Scientist: One isoleucine stands out on this target, sitting on a helix between acidic and polar neighbours, with the antibody's light chain gathered around it. The protein is a DUF2267 domain-containing protein from Nostocales, possibly just one domain of it, and the binder is an antibody Fv.

Target: MEYEQFLDAASQLPFIPDRETADAAVKAVLGILASKLDEEQAHQLTDNLPEPLNYQRLHSHQARKLPISADEYIAVICEQFKLDDIQASELIQETLRVTKEAVKDKIQELTSRLPADWSALIEAA

Starting Fv: VH: EVHLVESGGGLVQPGRSLRLSCAASGFTFSDYAMHWVRQAPGKGLEWVSDITDTGSRTGYADSVKGRFTVSRDNAKNSLYLQMNSLRGEDTAIYYCAKAARIGGRSSNRLMDVWGQGTTVTVSS VL: DIQMTQSPILLSASVGDRVTITCRASQSVLSFLNWYQQRTNGSPRLLIYAASNLASGVPSRFSGSGSGTDFTLTINSLQPDDEADYYCQQILKSRQLTFGAGTRLEIK

The predicted pose of the binder on its target:
Amino acid sequence: MEYEQFLDAASQLPFIPDRETADAAVKAVLGILASKLDEEQAHQLTDNLPEPLNYQRLHSHQARKLPISADEYIAVICEQFKLDDIQASELIQETLRVTKEAVKDKIQELTSRLPADWSALIEAA
Amino acid sequence: EVHLVESGGGLVQPGRSLRLSCAASGFTFSDYAMHWVRQAPGKGLEWVSDITDTGSRTGYADSVKGRFTVSRDNAKNSLYLQMNSLRGEDTAIYYCAKAARIGGRSSNRLMDVWGQGTTVTVSS
Amino acid sequence: DIQMTQSPILLSASVGDRVTITCRASQSVLSFLNWYQQRTNGSPRLLIYAASNLASGVPSRFSGSGSGTDFTLTINSLQPDDEADYYCQQILKSRQLTFGAGTRLEIK
């Protein structure tokens, strides 16, 4: 799995205007997910992802899991990229689809400790 | 004015094929994802298929997967549904629908304009 | 797959009434639910998108609410032209944009 596959997936969305925006979007989507996971699960996620999607880049500076809901996740992406909630959900789900391909059977373990709202969002991808 | 006009419906025997068309006008067709939705007589709406603005990705309901193929020709402003191995349960009015625009951008999941439909009847 | 259950199946009301139609998803769809109207012999018309946003050209007597699994379409001050079938649709799960079975609204 190469990073270009993440950029290609994001770039297919009609509201992502260029490769630079695709790069920022993929990193934002996965950075929030990585920061929602505990430290062990965040390492499991990033260890299966291509550069530059590494733990140092994606994980927040907090020692604890980031306490946001799936709706707040969508809202952060809306604000950062000036999208509505349907568009932000499309960006998140497209990025997560490629992520699920990269982590394969580990996706079930990665989502096992997430609240129901997060699990619903990831499973729909 | 945005218009979608379906055609190609008719009476066919089970196991046969039909090709539906949807002619689009009044908007830049190549900027929007498109959908097929059907409605059996006296029944509700059933999503059938979608296709991205470029045609790079397609989706299908489980009931039609492997039998139906959605395609588009952006130069002709046309959407198509090739329906093979037709069954009685495929009898329905078939609508095409255009993805919506939110905040000046399209959304692949929101269907704001629908055609009048074309009727497919599959009967012995 | 996400299944959408509407109730009631049939609703009869008078002009001026306030009516509600409910939609339940088999699993959470967050706020990603649309409502459509279909008059007899007509094509579907988008009413509400993303649970609560009124579509362009739709009268303000229509409103939507809910999140997660339970959603409501409300029509205040029912008009004769509101006689129609109403459908919810989940839009969270891409490529499986499931509709409810519909609710028929009849005017007495």

Colleague: That is target Ile86. Numbering runs sequentially along each chain; binder residues are labelled heavy or light, and all others are the target's. Every structure and outcome here is computed by a prediction model, with nothing measured in an assay.

Scientist: The starting Fv is our baseline. The first candidate pairs heavy D53G with heavy R105S. Heavy Asp53 grazes Pro14, while heavy Arg105, in CDR-H3, rests on Phe15 and hydrogen-bonds to its backbone. Does the pair sacrifice binding strength?

Colleague: No, predicted strength is about preserved, and the baseline stays. The glycine makes no lasting contact, and the serine only brushes Gln87. Heavy Ile102 loses its backbone hydrogen bond to Gln87, and heavy Arg109 its salt bridge to Glu90, so those links seem dispensable here.

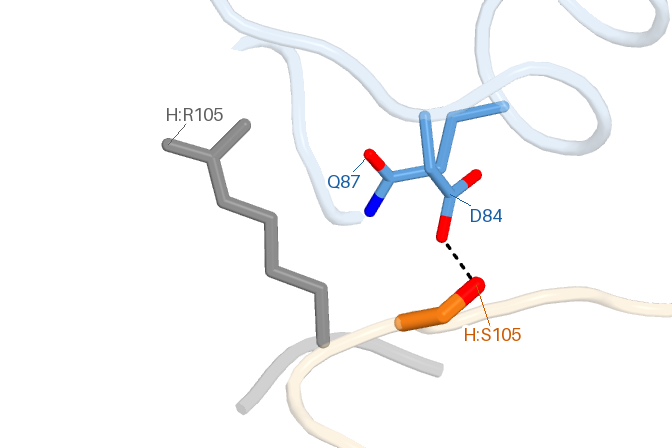
Heavy R105S near Asp84 and Gln87, with the old binder laid onto the new pose; in close-ups the old side chain is gray, the new one orange and target residues blue. Dashes in these pictures mark polar contacts in a single prediction; some don't hold up in repeat predictions, and the text doesn't count them.

Scientist: How would you classify heavy R105P alone, replacing that same arginine on Phe15?

Colleague: Essentially unchanged in the prediction, so it is not kept. Proline lies against Phe15, and its backbone hydrogen-bonds to Gln87. The same heavy Ile102 and heavy Arg109 links disappear. Apparently this position does not need a positive charge.

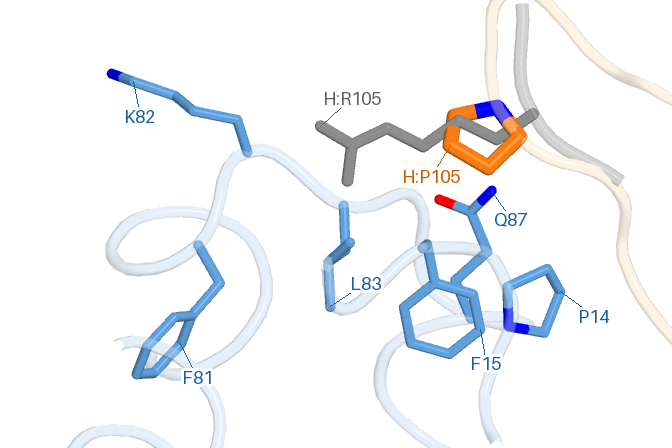
Heavy R105P with Pro14, Phe15, Phe81, Lys82, Leu83 and Gln87.

Scientist: Light Ser94, in CDR-L3, skims Gln93 and Ala124. Does light S94G lose or gain affinity?

Colleague: It gains predicted affinity and becomes the baseline. Glycine only grazes Ala124, so contacts don't explain the gain. Its backbone freedom may let the loop settle more comfortably.

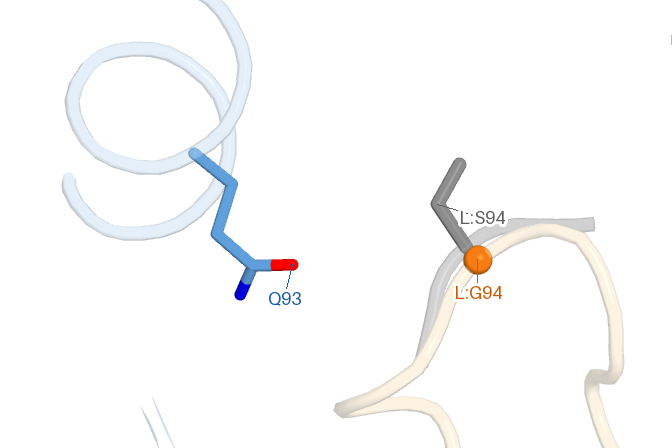
Light S94G beside Gln93.

Scientist: Light Ser28, in CDR-L1, has only a faint contact with Ala120. Which direction does binding move with light S28L?

Colleague: Upward, in the model, and the edit carries forward. Leucine reaches Ala116 on the target's last helix. A longer, nonpolar side chain probably covers surface that serine leaves exposed.

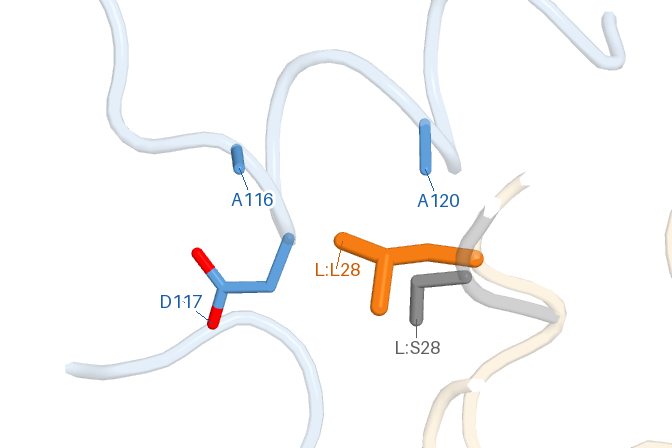
Light S28L with Ala116, Asp117 and Ala120.

Scientist: Heavy Arg57, in CDR-H2, forms a salt bridge with Glu94 and lies against Gln12 and the like-charged Arg97. Light Ile91, in CDR-L3, touches Ile86. If I introduce heavy R57Y and light I91Y, does binding go down?

Colleague: Yes, predicted binding drops sharply, and we keep the baseline. The model cannot place this candidate reliably, so there are no new contacts to read. Losing the salt bridge or crowding Ile86 could each be responsible.

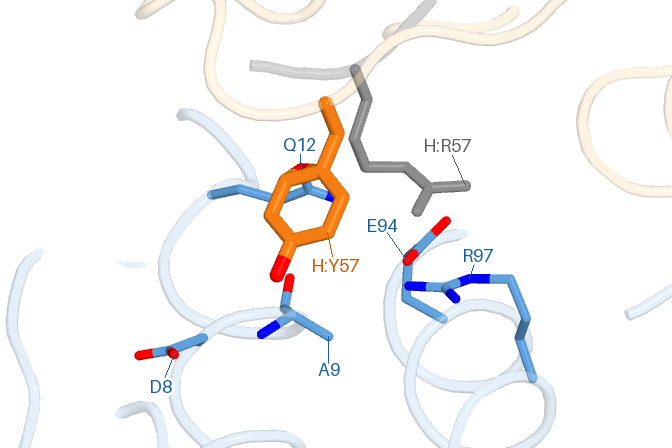
Heavy R57Y with Asp8, Ala9, Gln12, Glu94 and Arg97.

Scientist: Light Phe32, in CDR-L1, nestles among Ile74, Asp85, Ile86 and Ser89. Does light F32V sacrifice strength?

Colleague: Yes, a great deal of predicted strength, so it is dropped. Valine reaches only Ser89. Neighbours pick up some contacts, but heavy Arg109 and light Leu92 lose their hydrogen bonds to Gln93. The broad ring seems to fill a space between helices that valine cannot span.

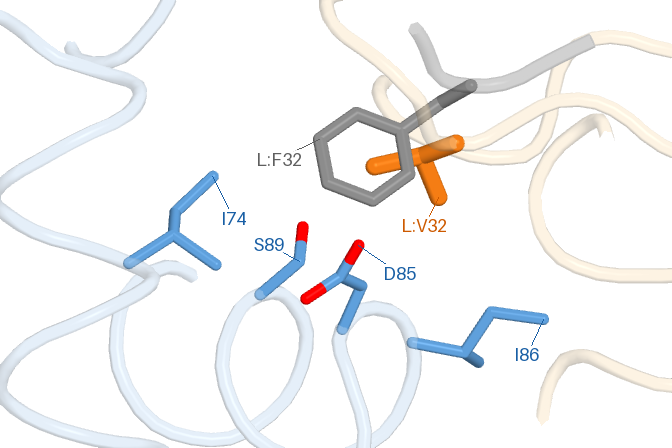
Light F32V with Ile74, Asp85, Ile86 and Ser89.

Scientist: Heavy Ser56, in CDR-H2, just brushes Gln12, and light Ile91 sits against Ile86. How do you classify heavy S56E together with light I91Y?

Colleague: Predicted binding is greatly decreased, with no trustworthy pose, and the baseline stands. Light I91Y is common to both candidates that lack a pose, which suggests tyrosine is too bulky beside Ile86. It never appears alone, though, and the added negative charge may also hurt.

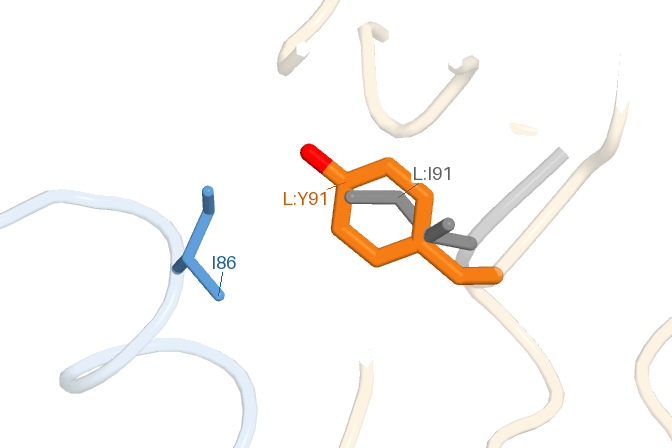
Light I91Y beside Ile86.

Scientist: Light Leu92 touches Ala120 and Ala124, and its backbone hydrogen-bonds to Gln93. Does light L92F lose or gain affinity?

Colleague: Neither, to any clear degree, in the prediction, so leucine stays. Phenylalanine keeps those contacts and adds Leu121, while light Leu30 loses touch with Asp117. This nonpolar patch seems to accept a larger hydrophobic group without rewarding it.

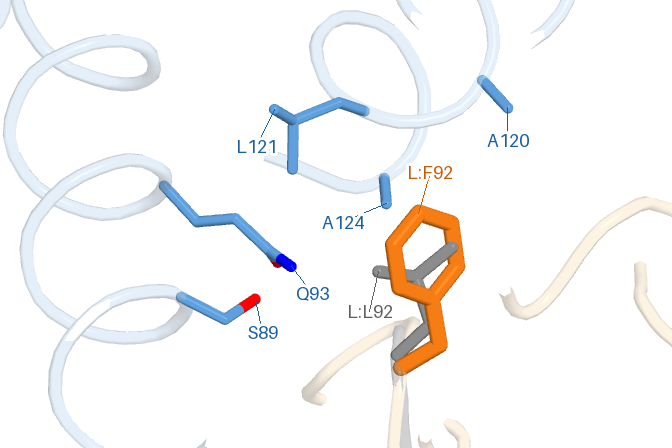
Light L92F with Ser89, Gln93, Ala120, Leu121 and Ala124.

Scientist: In the current baseline, heavy Arg105 contacts Phe15 and Leu83 and hydrogen-bonds to the backbones of Phe81 and Lys82, while its own backbone bonds to Gln87. Which way does binding move with heavy R105Y?

Colleague: It stays about flat in the model, and the edit is not adopted. Tyrosine lies across Pro14 and Phe15, and heavy Arg109 gains contact with Ile86. However, the arginine's hydrogen bonds go, as does the one from the heavy Asn108 backbone to Glu90. Gains and losses plausibly cancel.

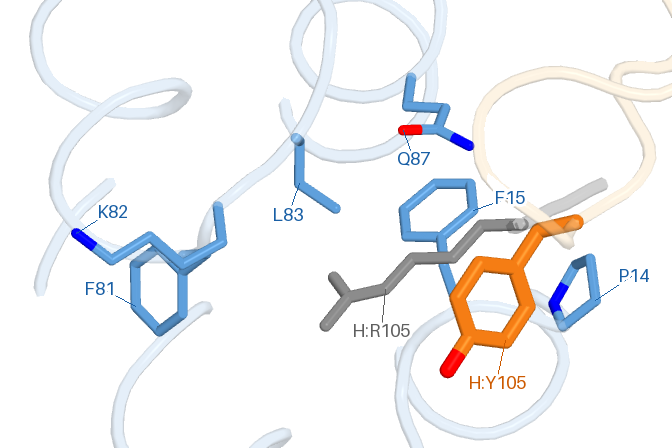
Heavy R105Y with Pro14, Phe15, Phe81, Lys82, Leu83 and Gln87.

Scientist: Light Phe32 spans Ile74, Asp85, Ile86 and Ser89, and light Lys93 rests on Ala124. With light F32A and light K93H, does binding go down?

Colleague: Yes, the model has it falling steeply, so neither is kept. Histidine still touches Ala124 and light Leu30 gains Leu121, but the alanine holds no stable contact. Given the valine result, the missing ring is the likelier cause, though histidine may contribute.

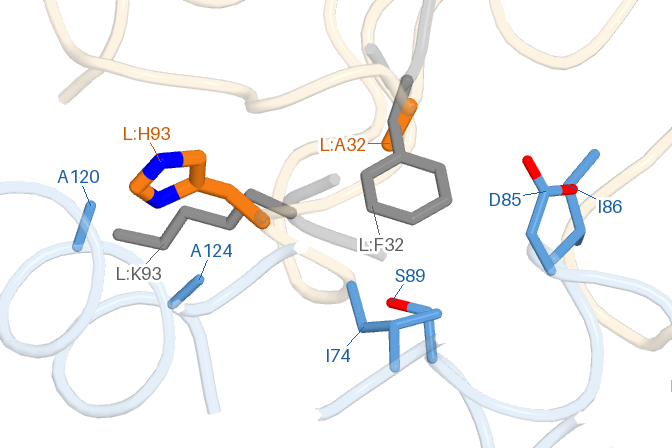
Light F32A and light K93H with Ile74, Asp85, Ile86, Ser89, Ala120 and Ala124.

Scientist: Does heavy S56G, at the serine that brushes Gln12, sacrifice strength?

Colleague: No, computed strength holds about level, and the baseline is unchanged. Glycine also skims Gln12, and heavy Thr54 gains a hydrogen bond to it. The serine side chain probably contributes little.

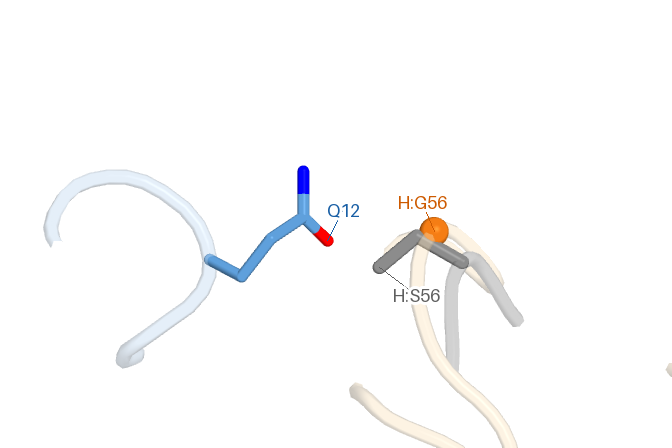
Heavy S56G beside Gln12.

Scientist: Back to heavy Arg57, against Gln12, Glu94 and Arg97, and light Ile91, against Ile86. How do you classify heavy R57Y with light I91V?

Colleague: Strongly decreased in the prediction, so both original residues stay. Tyrosine keeps Gln12 but has no charge to pair with Glu94, and the shorter valine falls away from Ile86. Either loss could explain it, and the pairing hides their shares.

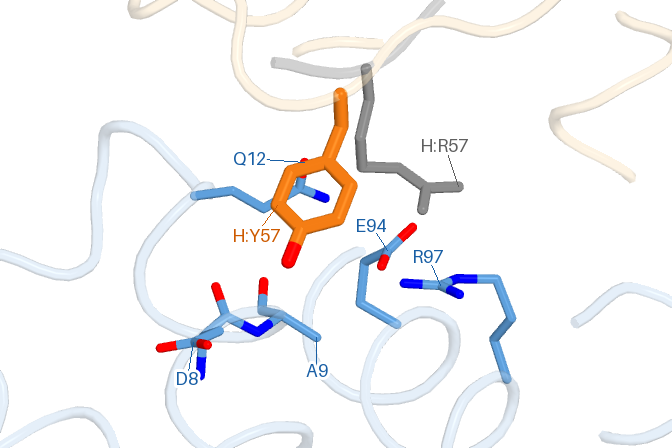
Heavy R57Y with Asp8, Ala9, Gln12, Glu94 and Arg97.

Scientist: Light Leu30, in CDR-L1, leans against Asp117. Does light L30N lose or gain affinity?

Colleague: It loses much of its predicted affinity and is set aside. Asparagine only hovers near Ala70, Asp71, Asp117, Ala120 and Leu121. Despite the acids, this spot is partly nonpolar, and an amide probably fits it less well than leucine.

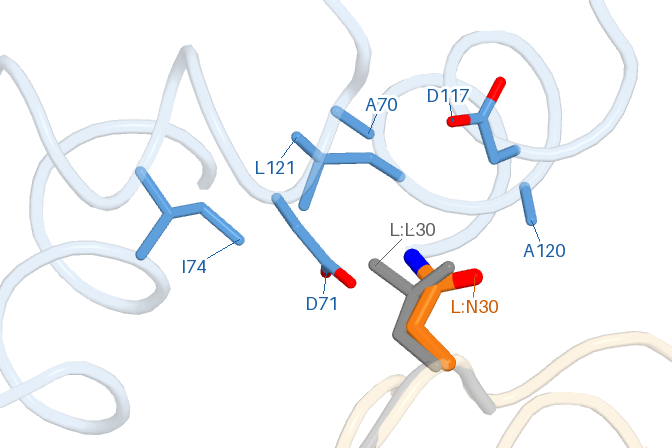
Light L30N with Ala70, Asp71, Ile74, Asp117, Ala120 and Leu121.

Scientist: And where does binding move with light L30D, replacing the same leucine beside Asp117?

Colleague: Far downward in the model, with no dependable pose, so leucine remains. Repulsion from Asp71 and Asp117 is plausible, but neutral asparagine also fares badly, so lost hydrophobic contact is the likely shared cause.

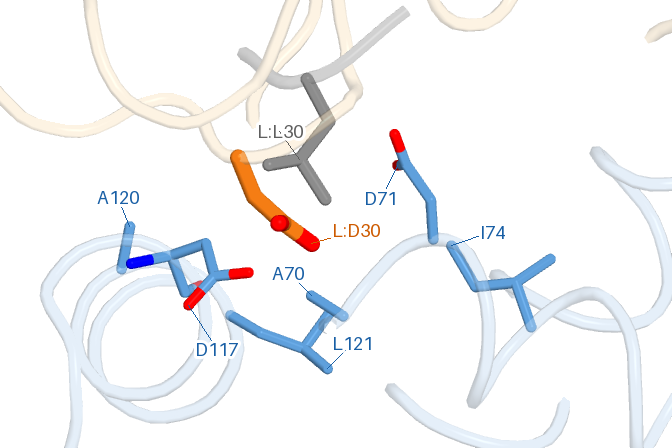
Light L30D with Ala70, Asp71, Ile74, Asp117, Ala120 and Leu121.

Scientist: Heavy Gly103, in CDR-H3, has no regular partner on the target, and light Lys93 touches Ala124. If I introduce heavy G103N and light K93S, does binding go down?

Colleague: No, predicted binding goes up, and both edits enter the baseline. Asparagine grazes Asp84, while serine keeps the Ala124 contact and hydrogen-bonds to its backbone. Light Arg95 now bonds to the Glu123 backbone, despite nearing the like-charged Lys100, and heavy Arg109 trades its Gln93 hydrogen bond for contact with Ile86. A better grip on the target's C-terminal end may help, but neither edit can take sole credit.

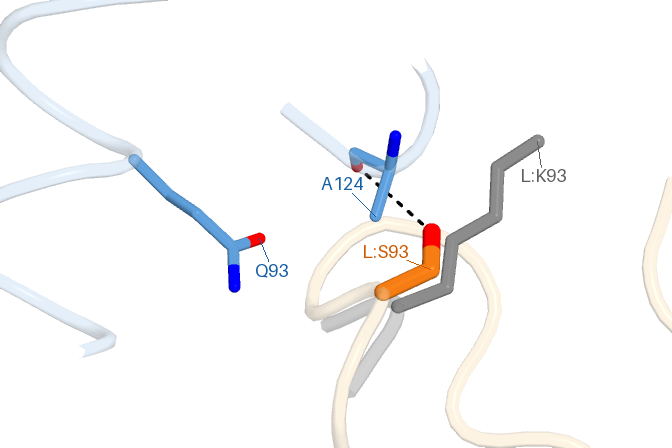
Light K93S with Gln93 and Ala124.

Scientist: Light Leu92 still touches Ala120 and Ala124, with its backbone bonded to Gln93. Does light L92H sacrifice strength?

Colleague: Yes, predicted strength falls heavily, and the baseline holds. Yet histidine keeps the Gln93 bond, touches Leu121 and Ala124 and hydrogen-bonds to the Ala120 backbone, while heavy Arg109 regains its Gln93 bond. Those contacts don't explain the loss. Since phenylalanine is tolerated, I suspect the cost of burying a polar ring.

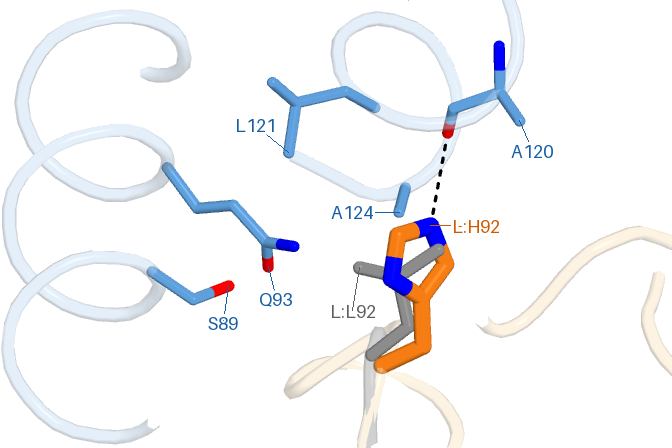
Light L92H with Ser89, Gln93, Ala120, Leu121 and Ala124.

Scientist: In this baseline, heavy Arg105 simply rests on Phe15. How do you classify heavy R105Y now?

Colleague: Predicted binding is increased, and the edit is kept. Tyrosine again covers Pro14 and Phe15. Heavy Asn103 now lies against Gln87 and hydrogen-bonds to it and to the Lys82 backbone, although heavy Asn108 loses its Glu90 bond and heavy Leu110 its Ile86 contact. The context probably explains why this formerly neutral edit helps: the arginine has no hydrogen bonds to surrender, and the asparagine is there to make new ones.

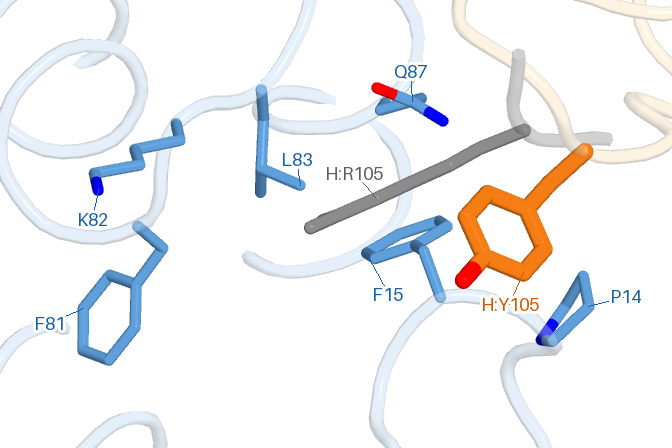
Heavy R105Y with Pro14, Phe15, Phe81, Lys82, Leu83 and Gln87.

Scientist: Which design is best overall?

Colleague: That last candidate, carrying heavy G103N and R105Y with light S28L, K93S and S94G. It is predicted to bind far better than the start, with a confidently modelled interface.

Final Fv: VH: EVHLVESGGGLVQPGRSLRLSCAASGFTFSDYAMHWVRQAPGKGLEWVSDITDTGSRTGYADSVKGRFTVSRDNAKNSLYLQMNSLRGEDTAIYYCAKAARINGYSSNRLMDVWGQGTTVTVSS VL: DIQMTQSPILLSASVGDRVTITCRASQLVLSFLNWYQQRTNGSPRLLIYAASNLASGVPSRFSGSGSGTDFTLTINSLQPDDEADYYCQQILSGRQLTFGAGTRLEIK

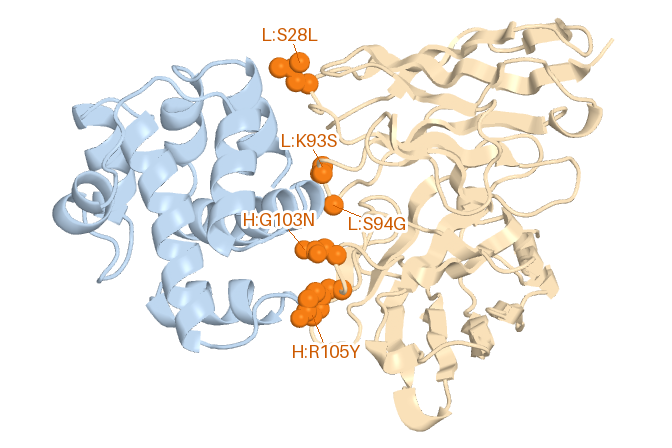
The whole final complex, with the target pale blue, the binder pale orange and side chains that differ from the start as orange spheres.

Scientist: So what does this target want from a binder?

Colleague: The predictions favor a hydrophobic core supplied by the light chain: the ring of light Phe32 among Ile74, Asp85, Ile86 and Ser89, light Leu30 near Ala70 and Asp117, and leucine or phenylalanine at light 92 by Ala124. Light Leu28 extends that cover to Ala116.

Around the core, they favor small residues at light 93 and 94 near the target's C-terminus, and heavy Tyr105 over Pro14 and Phe15 when heavy Asn103 is present to bond with Gln87 and the Lys82 backbone. Heavy Arg57, paired with Glu94, and light Ile91 are best retained, though the evidence comes only from combined edits. Avoid shrinking light Phe32 or putting polar side chains at light 30 or 92, even when the model draws an extra hydrogen bond.